Biochemist: The target is the TRUD domain of tRNA pseudouridine synthase D from Thermus thermophilus.

Its sequence is: GVPNYYGPQRFGLGGLNPVRGYKLVKEGKGRGSPWLKRFLIGSLQSLLFNDWVALRMALGLYDRVVPGDWAKKHATGGEFLVEDPGEAERALRLEISATGPLFGKKYPEAQGEARAIEDEVLARYGLKREEFRARRGARRPIRV

The starting antibody Fv, numbered sequentially along each chain, is: VH: QVQLQESGPGLVKPSETLSLTCTVSGFSVSLAAWHWVRQAPGKGLEWLGVIHFYGNTNYNTPFTSRLTISVDTSKNQFSLKLSSVTAADTAVYYCARENFTVLDHWGQGTLVTVSS VL: EIVLTQSPDFQSVTPKEKVTITCRASQSVGFFLHWYQQKPDQSPKLLIKHKTTLESGIPSRFSGSGSGTDFTLTINSLEAEDAATYYCQQYFNGRSTFGQGTKLEIK

Predicted complex (target, then binder):
């Protein structure tokens, strides 16, 4: 599998789209069409996901799952909450992969130590999950 | 090569404001989080605070009323201001870059003495 | 605030011996526990990041272990150049603290 990073086209010239998305999220207002606002907040979500992938790699967790991860089965696309340390063997065999956040509402949230990793990604920007409530959240696999 | 260099007055009078600048070379100040850490003579490391991406700051609790950390992107610098200093603020002050929670690059440190 | 307590505060050690330094956190810090070495009149230097990962350029005689609240830095065969003060550091919710330090001297 290869890392499931969002590509540079998502972020715009000079990487400014996430900055504009950040302002929309922190201030709760902004100019532009509903499509543009969705696009800019989506750009921020993508930046945070890429940071999550990079942090998992720095922690040695790229090809691992930990209790509290939502894992995705490669054969079926099904997602489940990791509770049993025995799932580590399945991750090493590329049968499942950890998933990271596209922060928002009404999506499976990580728990425990897995959630703490996601908390650190938000803390880098002084962001809170509540600030993304205008967007539906999702899980995105770390690798494909 | 990423390099960090602290600069500012080595002597500050009690009750005044201690002001230091960290100049960053080989890396854009806007692309990391930046910390200040100090060490009183003969003592251990004391974390002061951090400025994160897009300007978010967190300060160690005893310093929240006296400490300001800021960034100047045009000069590729970040700075520390500590108001109302006393002799207890005499220390070597370090600036540092954070990479995913670790402080992987440090300045040389600069001694600031608070004395009349 | 998370308090990190190191043990021992000071240790006099013979070259070639194994040295163990502990760091206990007042609450769980997960993966975000790091170790630094500081020699006299020098800046701290990163040794171990994220509990167990050796920083590039650091000798393999250094290792880190532990989980939850209890962490250990090990020097498997002490060299004279390892005389220094060692600090653990945690990072939680954008805030950090250091342990009080452990000074190693050569007998």
């Amino acid at each position: 599998g290869v890392p499931n990073y969002y590509g540079p086209q998502r972020f715009g010239l000079g990487g400014l789209n996430p900055v504009r998305g950040y302002k929309l999220v922190k201030e709760g207002k902004g100019r532009g069409s509903p499509w543009l606002k969705r696009f800019l907040i989506g750009s921020l979500q993508s930046l945070l996901f890429n940071d999550w992938v990079a942090l998992r790699m720095a922690l040695g967790l790229y090809d691992r799952v930990v209790p509290g991860d939502w894992a995705k089965k490669h054969a079926t696309g099904g997602e489940f909450l990791v509770e049993d340390p025995g799932e580590a063997e399945r991750a090493l065999r590329l049968e499942i992969s950890a998933t990271g956040p596209l922060f928002g509402k009404k999506y499976p949230e990580a728990q425990g130590e897995a959630r703490a990793i996601e908390d650190e990604v938000l803390a880098r920007y002084g962001l809170k999950r509540e600030e993304f409530r205008a967007r539906r959240g999702a899980r995105r696999p770390i690798r494909v | 090569q990423v390099q960090l260099q602290e600069s500012g007055p080595g002597l500050v009078k009690p009750s005044e404001t201690l002001s230091l600048t960290c100049t960053v070379s080989g890396f854009s100040v806007s692309l990391a989080a930046w910390h200040w850490v100090r060490q009183a003579p003969g003592k251990g490391l004391e974390w002061l605070g951090v400025i994160h991406f897009y300007g978010n700051t967190n300060y160690n609790t005893p310093f929240t009323s006296r400490l300001t950390i800021s960034v100047d992107t045009s000069k590729n610098q970040f700075s520390l201001k500590l108001s109302s200093v006393t002799a207890a603020d005499t220390a070597v002050y370090y600036c540092a870059r954070e990479n995913f929670t670790v402080l992987d690059h440090w300045g040389q440190g600069t001694l600031v003495t608070v004395s009349s | 605030e998370i308090v990190l307590t190191q043990s021992p505060d000071f240790q006099s050690v013979t070259p070639k011996e194994k040295v163990t330094i502990t760091c206990r956190a007042s609450q769980s810090v997960g993966f975000f526990l790091h170790w630094y070495q500081q020699k006299p009149d020098q800046s701290p230097k990163l040794l171990i990041k994220h509990k167990t990962t050796l920083e590039s350029g650091i000798p393999s005689r250094f290792s880190g272990s532990g989980s939850g609240t209890d962490f250990t830095l090990t020097i498997n065969s002490l060299e004279a150049e390892d005389a220094a003060t060692y600090y653990c550091q945690q990072y939680f919710n954008g805030r950090s603290t250091f342990g009080q330090g452990t000074k190693l001297e050569i007998k």

Structural biologist: All the structures and binding effects we discuss are predictions, not measurements.

Biochemist: Does H:F100Y cost us anything in binding to the target?

Structural biologist: No cost; predicted binding holds. In CDR-H3, either ring lies against A54, L55, A58 and R124 (residues without H: or L: are the target's). The hydroxyl finds no partner, and new contacts elsewhere, including a salt bridge from H:E98 to R124, bring no net benefit. The starting design remains the running best.

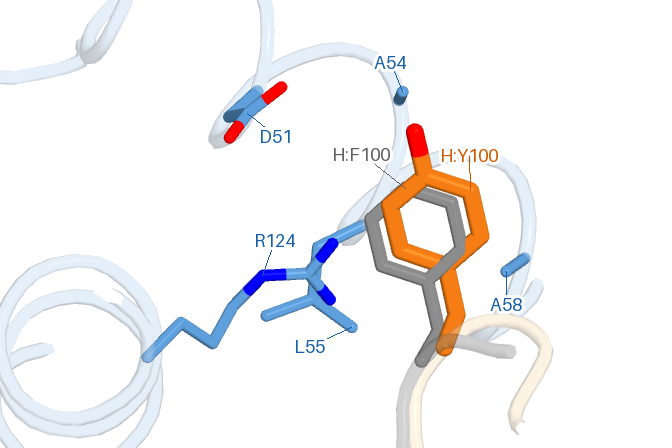
H:F100Y beside A54, L55, A58 and R124, with the old side chain gray, the new one orange and target residues blue. The close-ups each come from a single predicted structure, whose polar contacts are dashed; the text goes by what most predictions agree on, which may be fewer bonds.

Biochemist: Evaluate the effect of L:F31M on affinity for the target.

Structural biologist: Predicted affinity probably decreases. L:F31 in CDR-L1 spans L59, L61, E113 and I117, whereas methionine reaches only the leucines. A flexible chain may cover this largely hydrophobic patch less well than a ring. H:H52 and H:N56 gain hydrogen bonds to R124, but H:F53 loses its contact there. We keep phenylalanine.

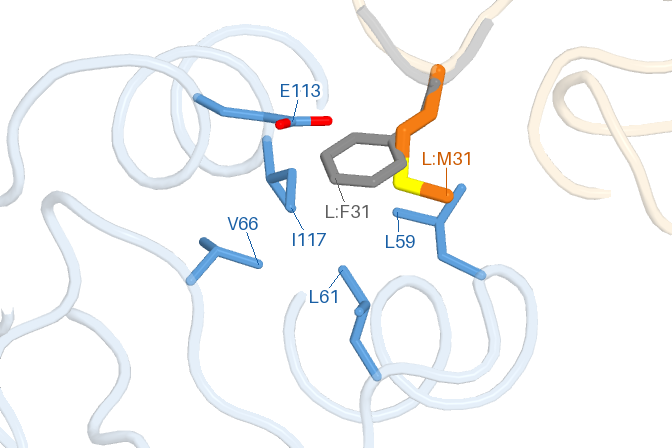
L:F31M with L59, L61, E113 and I117.

Biochemist: What's the verdict on L:G94L?

Structural biologist: Unfavourable, with far weaker predicted binding. L:G94 in CDR-L3 only grazes E120 and A123. The mutant cannot be placed reliably on the target, so there are no new contacts to explain the drop. Glycine stays.

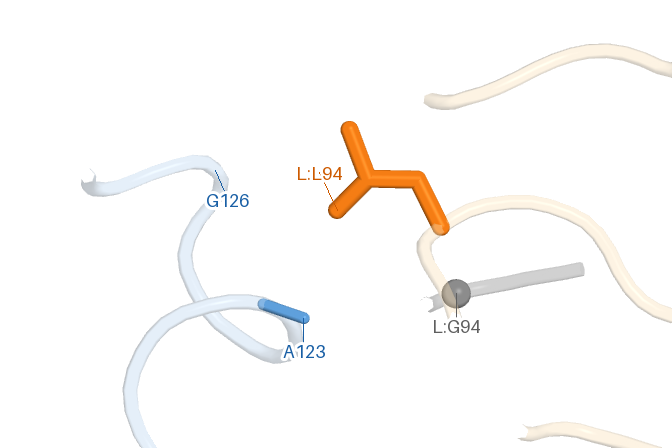
L:G94L with A123 and G126.

Biochemist: Would L:F31N disrupt binding?

Structural biologist: Yes, modelled binding is severely disrupted, and we leave it out. No dependable bound structure emerges. My inference is that small, polar asparagine cannot replace a ring over L59, L61 and I117, where methionine at least offers a hydrophobic surface.

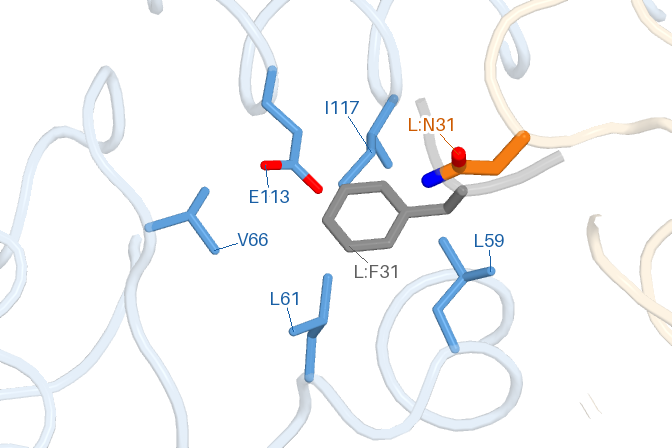
L:F31N with L59, L61, E113 and I117.

Biochemist: Should L:G30A go into the affinity-maturation round?

Structural biologist: Yes; it is predicted to boost binding. Glycine at this CDR-L1 position hardly reaches E113, while alanine rests against it. The added methyl plausibly fills a little space, although L:Y91 eases away from E120. This mutant becomes the running best.

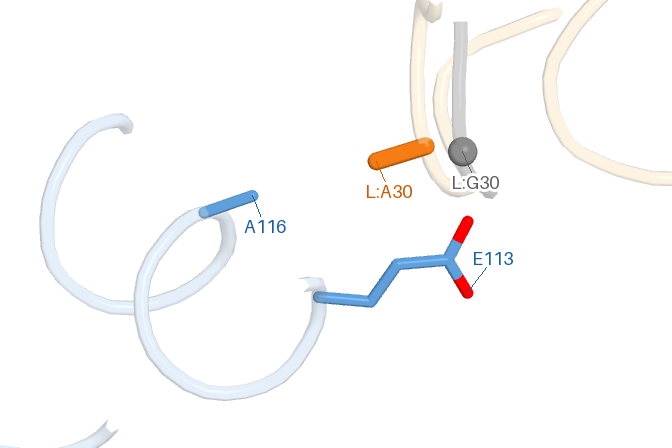
L:G30A with E113 and A116.

Biochemist: On that background, does L:G94L make this a better binder?

Structural biologist: No, it's predicted to be no different. Leucine finds no lasting target contact, and L:A30 loses its packing on E113. The contacts don't explain why a substitution so damaging before is tolerated now, but its effect appears to depend on the background. We retain glycine.

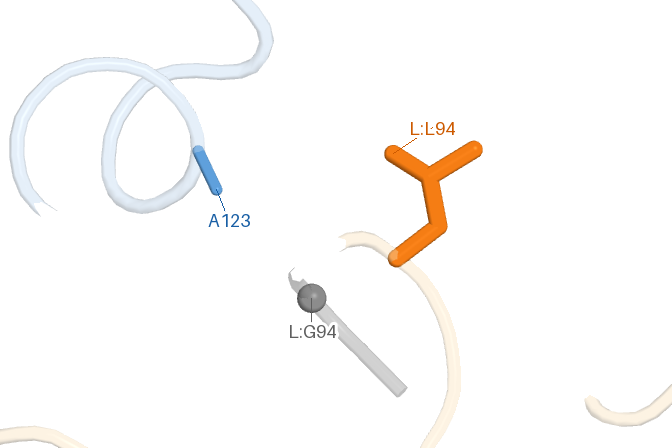
L:G94L with A123.

Biochemist: Do H:F53P, H:N56H, L:F31Y and L:Y91S together cost us any binding?

Structural biologist: No, the mutant gains predicted binding. In CDR-H2, proline gives up most of the packing of H:F53 on R124 and Y125, while H:H56 reaches G126 as well as Y125. L:Y31 preserves the ring's contacts with L59, L61, E113 and I117. L:S91 only brushes E120, like the tyrosine it replaces, and the L:N93 backbone gains a hydrogen bond to E120. No single substitution can take the credit, and all four enter the running best.

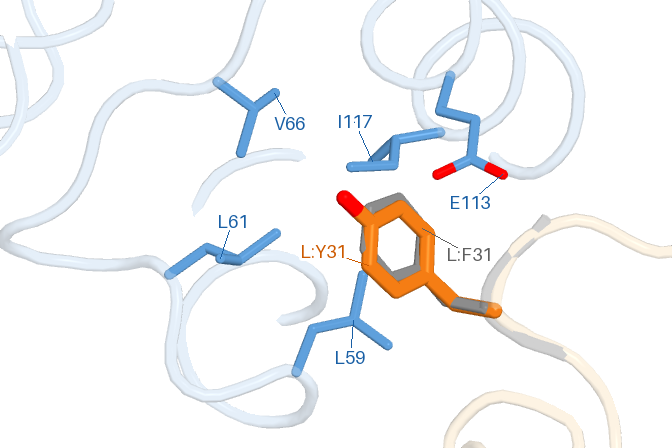
L:F31Y with L59, L61, E113 and I117.

Biochemist: Evaluate the effect of H:F100Y on affinity in this setting.

Structural biologist: No discernible effect on computed affinity. Both rings sit on A54, L55 and A58, nonpolar helical side chains that presumably offer a hydroxyl little. Phenylalanine stays.

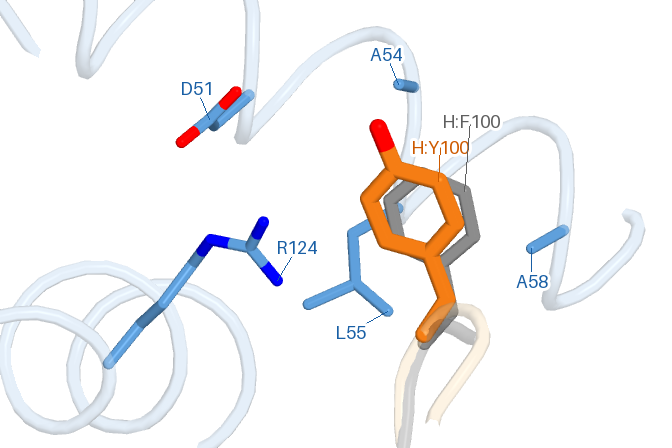
H:F100Y with A54, L55 and A58.

Biochemist: What's the verdict on L:H50P?

Structural biologist: Unfavourable, with weaker binding expected. L:H50 in CDR-L2 touches A58 and L59 and hydrogen-bonds to the A58 backbone. Proline, which cannot donate that bond, keeps only L59. L:Y31 also leaves L59 and L61, so proline may disturb the neighbouring hydrophobic packing. Gains elsewhere, including L:K51 against L59 and a hydrogen bond from L:Y31 to E113, apparently don't compensate. We keep histidine.

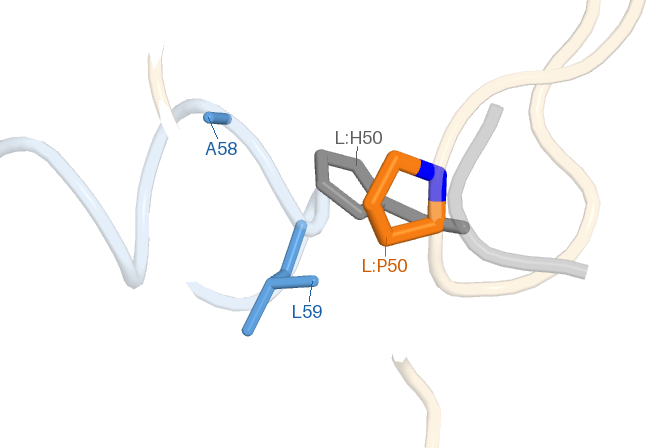
L:H50P with A58 and L59.

Biochemist: Would H:Y54F, H:N99D, H:F100Y and L:R95K together disrupt binding?

Structural biologist: No, modelled binding looks undisturbed. H:F54 in CDR-H2 covers P18, V19, Y22, L47 and Y125 just as tyrosine does, suggesting that the ring matters more than the hydroxyl. H:Y100 holds A54 and L55 but loses A58. Positions H:99 and L:95 make no persistent target contact before or after. H:E98 pairs with R124 and L:Y31 hydrogen-bonds to E113, yet the running best stands.

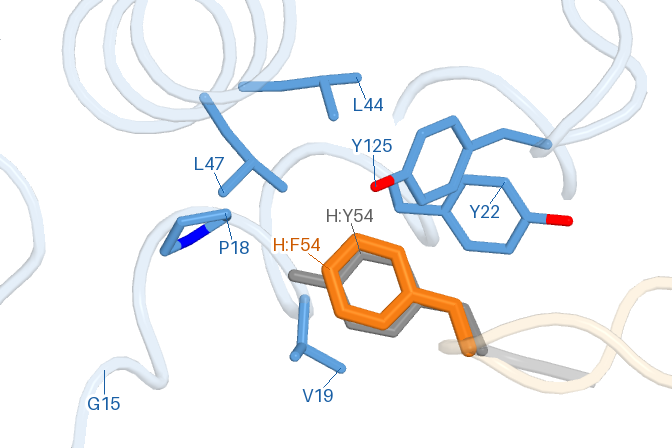
H:Y54F with P18, V19, Y22, L47 and Y125.

Biochemist: Should H:T101R, L:A30L, L:H50M and L:N93R go into the maturation round?

Structural biologist: No; the set is predicted to undermine binding. H:T101 and L:N93 already touch E120, and both arginines form salt bridges with it, L:R93 adding another to D119. But L:L30 contacts A116 instead of E113, L:M50 loses the packing and hydrogen bond at A58, and H:F100 comes off A54 and L55. Salt bridges pay a price for shedding water and may not repay that lost packing, though we can't blame any one substitution.

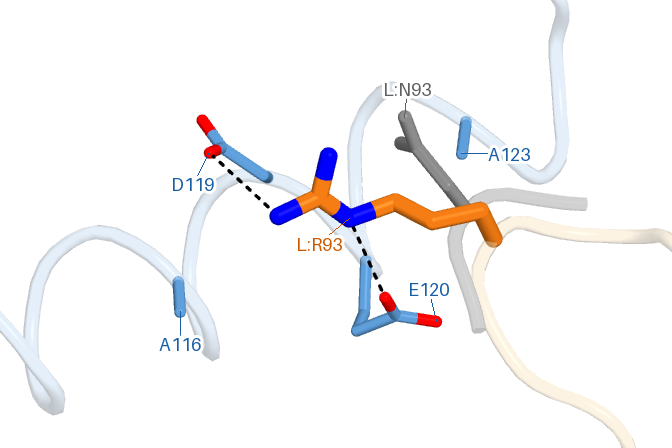
L:N93R with A116, D119, E120 and A123.

Biochemist: Does H:H52F make this a better binder?

Structural biologist: No, it's much the same in the predictions. Phenylalanine keeps this CDR-H2 position against R124 but cannot make histidine's hydrogen bond to that residue's backbone. Meanwhile H:E98 gains a salt bridge to R124, and L:F92 leaves A116. The hydrogen bond seems dispensable or compensated for, and histidine stays.

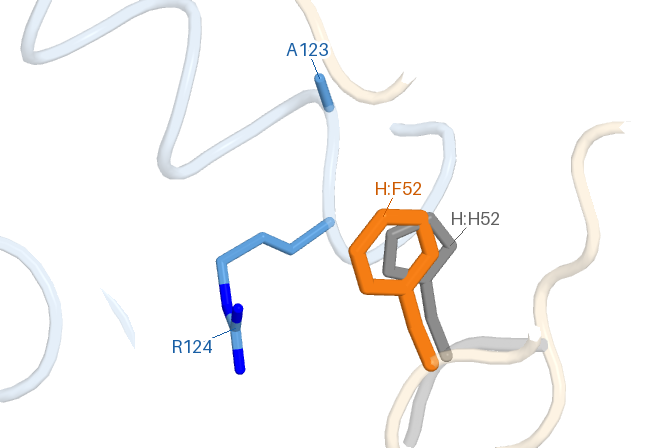
H:H52F with A123 and R124.

Biochemist: Does L:S91K cost us anything in binding?

Structural biologist: No, it gains slightly in predicted binding and becomes the running best. Like serine, this CDR-L3 lysine only skims E120. A positive charge might ease the repulsion between E120 and nearby H:E98, but no salt bridge appears. The contacts themselves don't explain the gain: H:H52 and L:H50 lose their hydrogen bonds to the target backbone, and H:F100 loses A58.

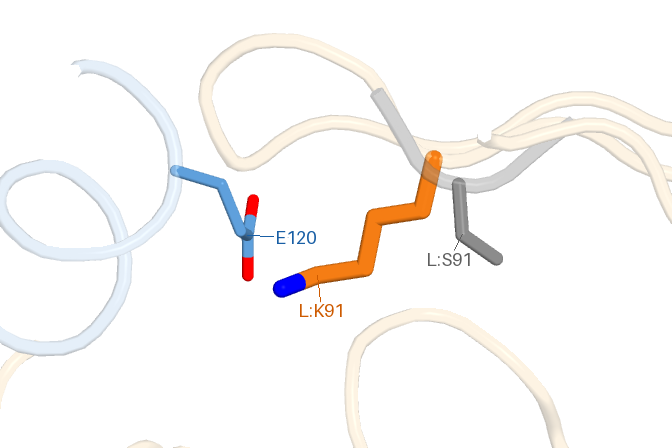
L:S91K with E120.

Biochemist: Evaluate the combined effect of H:E98D, H:F100N, H:T101V and L:S96G.

Structural biologist: No discernible effect on predicted affinity. The shorter H:D98 no longer holds a negative charge close to E120. H:N100 trades the ring's packing on A54 and L55 for contact with R124, including a hydrogen bond from its own backbone. H:V101 leaves E120 and just grazes A58, while position L:96 remains without a stable contact. H:H52 and L:H50 regain their hydrogen bonds. Gains and losses may cancel, and none of these substitutions is carried forward.

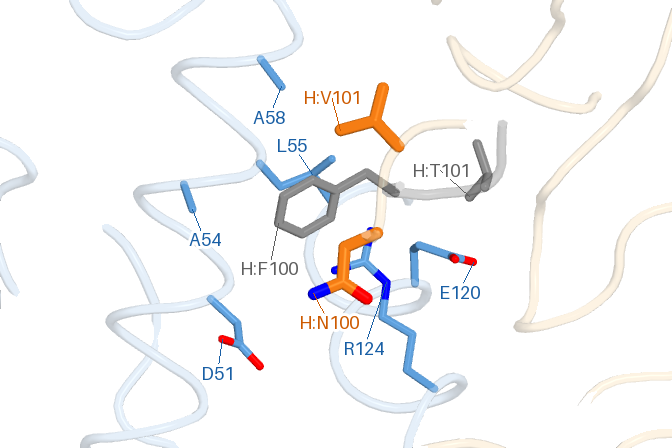
H:F100N and H:T101V with A54, L55, A58, E120 and R124.

Biochemist: What's the verdict on H:L31G, H:Y54F, H:F100N and L:N93K?

Structural biologist: Neutral. Computed binding is essentially unchanged. H:G31 in CDR-H1 gives up only a glancing touch on R124, and H:F54 retains tyrosine's partners. H:N100 loses A54 but lies against L55 and A58 and hydrogen-bonds to R124. L:K93 bonds to E120 through its backbone, where asparagine merely brushed A123. Again, polar contacts may offset losing the H:F100 ring. The running best stays.

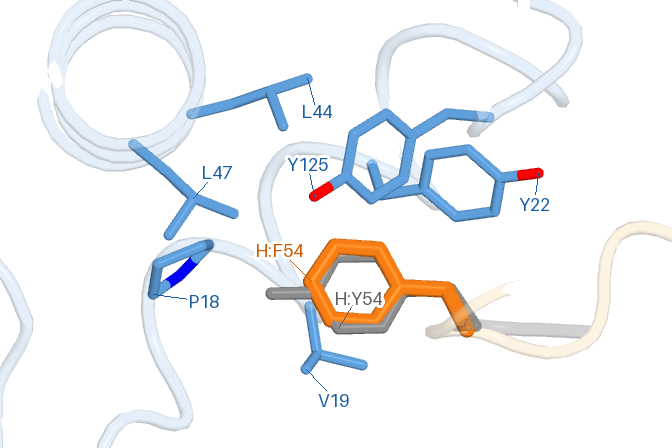
H:Y54F with P18, V19, Y22, L44, L47 and Y125.

Biochemist: Would H:Y54W disrupt binding?

Structural biologist: No, predicted binding looks undisturbed. Tryptophan keeps P18, V19, Y22, L47 and Y125 and extends to L44, with some extra packing elsewhere, such as H:P53 on Y125. This hydrophobic patch seems to accept a larger ring without rewarding it, so we keep tyrosine.

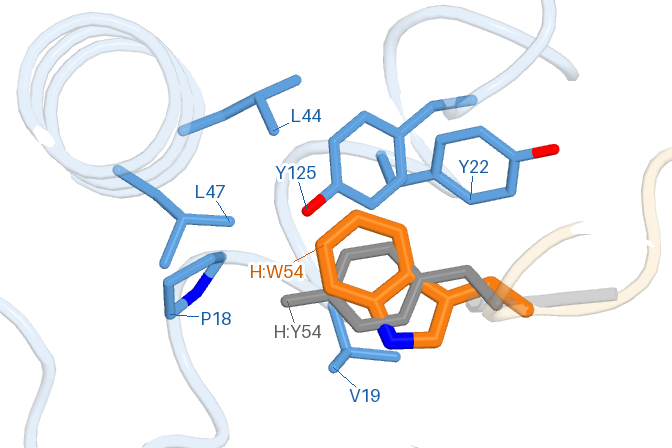
H:Y54W with P18, V19, Y22, L44, L47 and Y125.

Biochemist: Which design comes out best overall?

Structural biologist: The one carrying H:F53P, H:N56H, L:G30A, L:F31Y and L:Y91K, the last by way of serine. Its predicted binding is far better than the starting design's, and its interface is modelled with confidence.

Its sequence is: VH: QVQLQESGPGLVKPSETLSLTCTVSGFSVSLAAWHWVRQAPGKGLEWLGVIHPYGHTNYNTPFTSRLTISVDTSKNQFSLKLSSVTAADTAVYYCARENFTVLDHWGQGTLVTVSS VL: EIVLTQSPDFQSVTPKEKVTITCRASQSVAYFLHWYQQKPDQSPKLLIKHKTTLESGIPSRFSGSGSGTDFTLTINSLEAEDAATYYCQQKFNGRSTFGQGTKLEIK

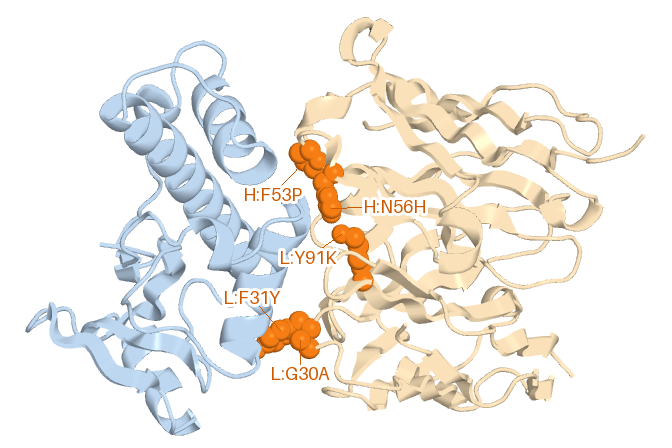
The whole final complex, with the target pale blue, the binder pale orange and side chains that differ from the start as orange spheres.

Biochemist: So what does this target want from a binder?

Structural biologist: The predictions favour aromatic rings over two largely hydrophobic patches. Position L:31 covers L59, L61, E113 and I117 with phenylalanine or tyrosine. Position H:54 covers P18, V19, Y22, L47 and Y125, where tyrosine, tryptophan and, in combined mutants, phenylalanine fare alike. Alanine is preferred to glycine at L:30, and lysine slightly to serine at L:91, near E120.

Histidines fill out the interface, with L:H50 on L59, H:H52 on R124 and H:H56 on Y125 and G126, though phenylalanine also serves at H:52. L:F32 lies against L55 and E120, and H:T101 against E120. H:F100 covers A54 and L55, but that position accepts tyrosine or, alongside other substitutions, asparagine.

The predictions argue against asparagine and probably methionine at L:31, and against proline at L:50. Leucine at L:94 is neutral at best and very damaging in one background. Extra salt bridges and hydrogen bonds do not reliably improve predicted binding, so avoid pursuing them at the expense of packing along the target's stretch from A54 to L61.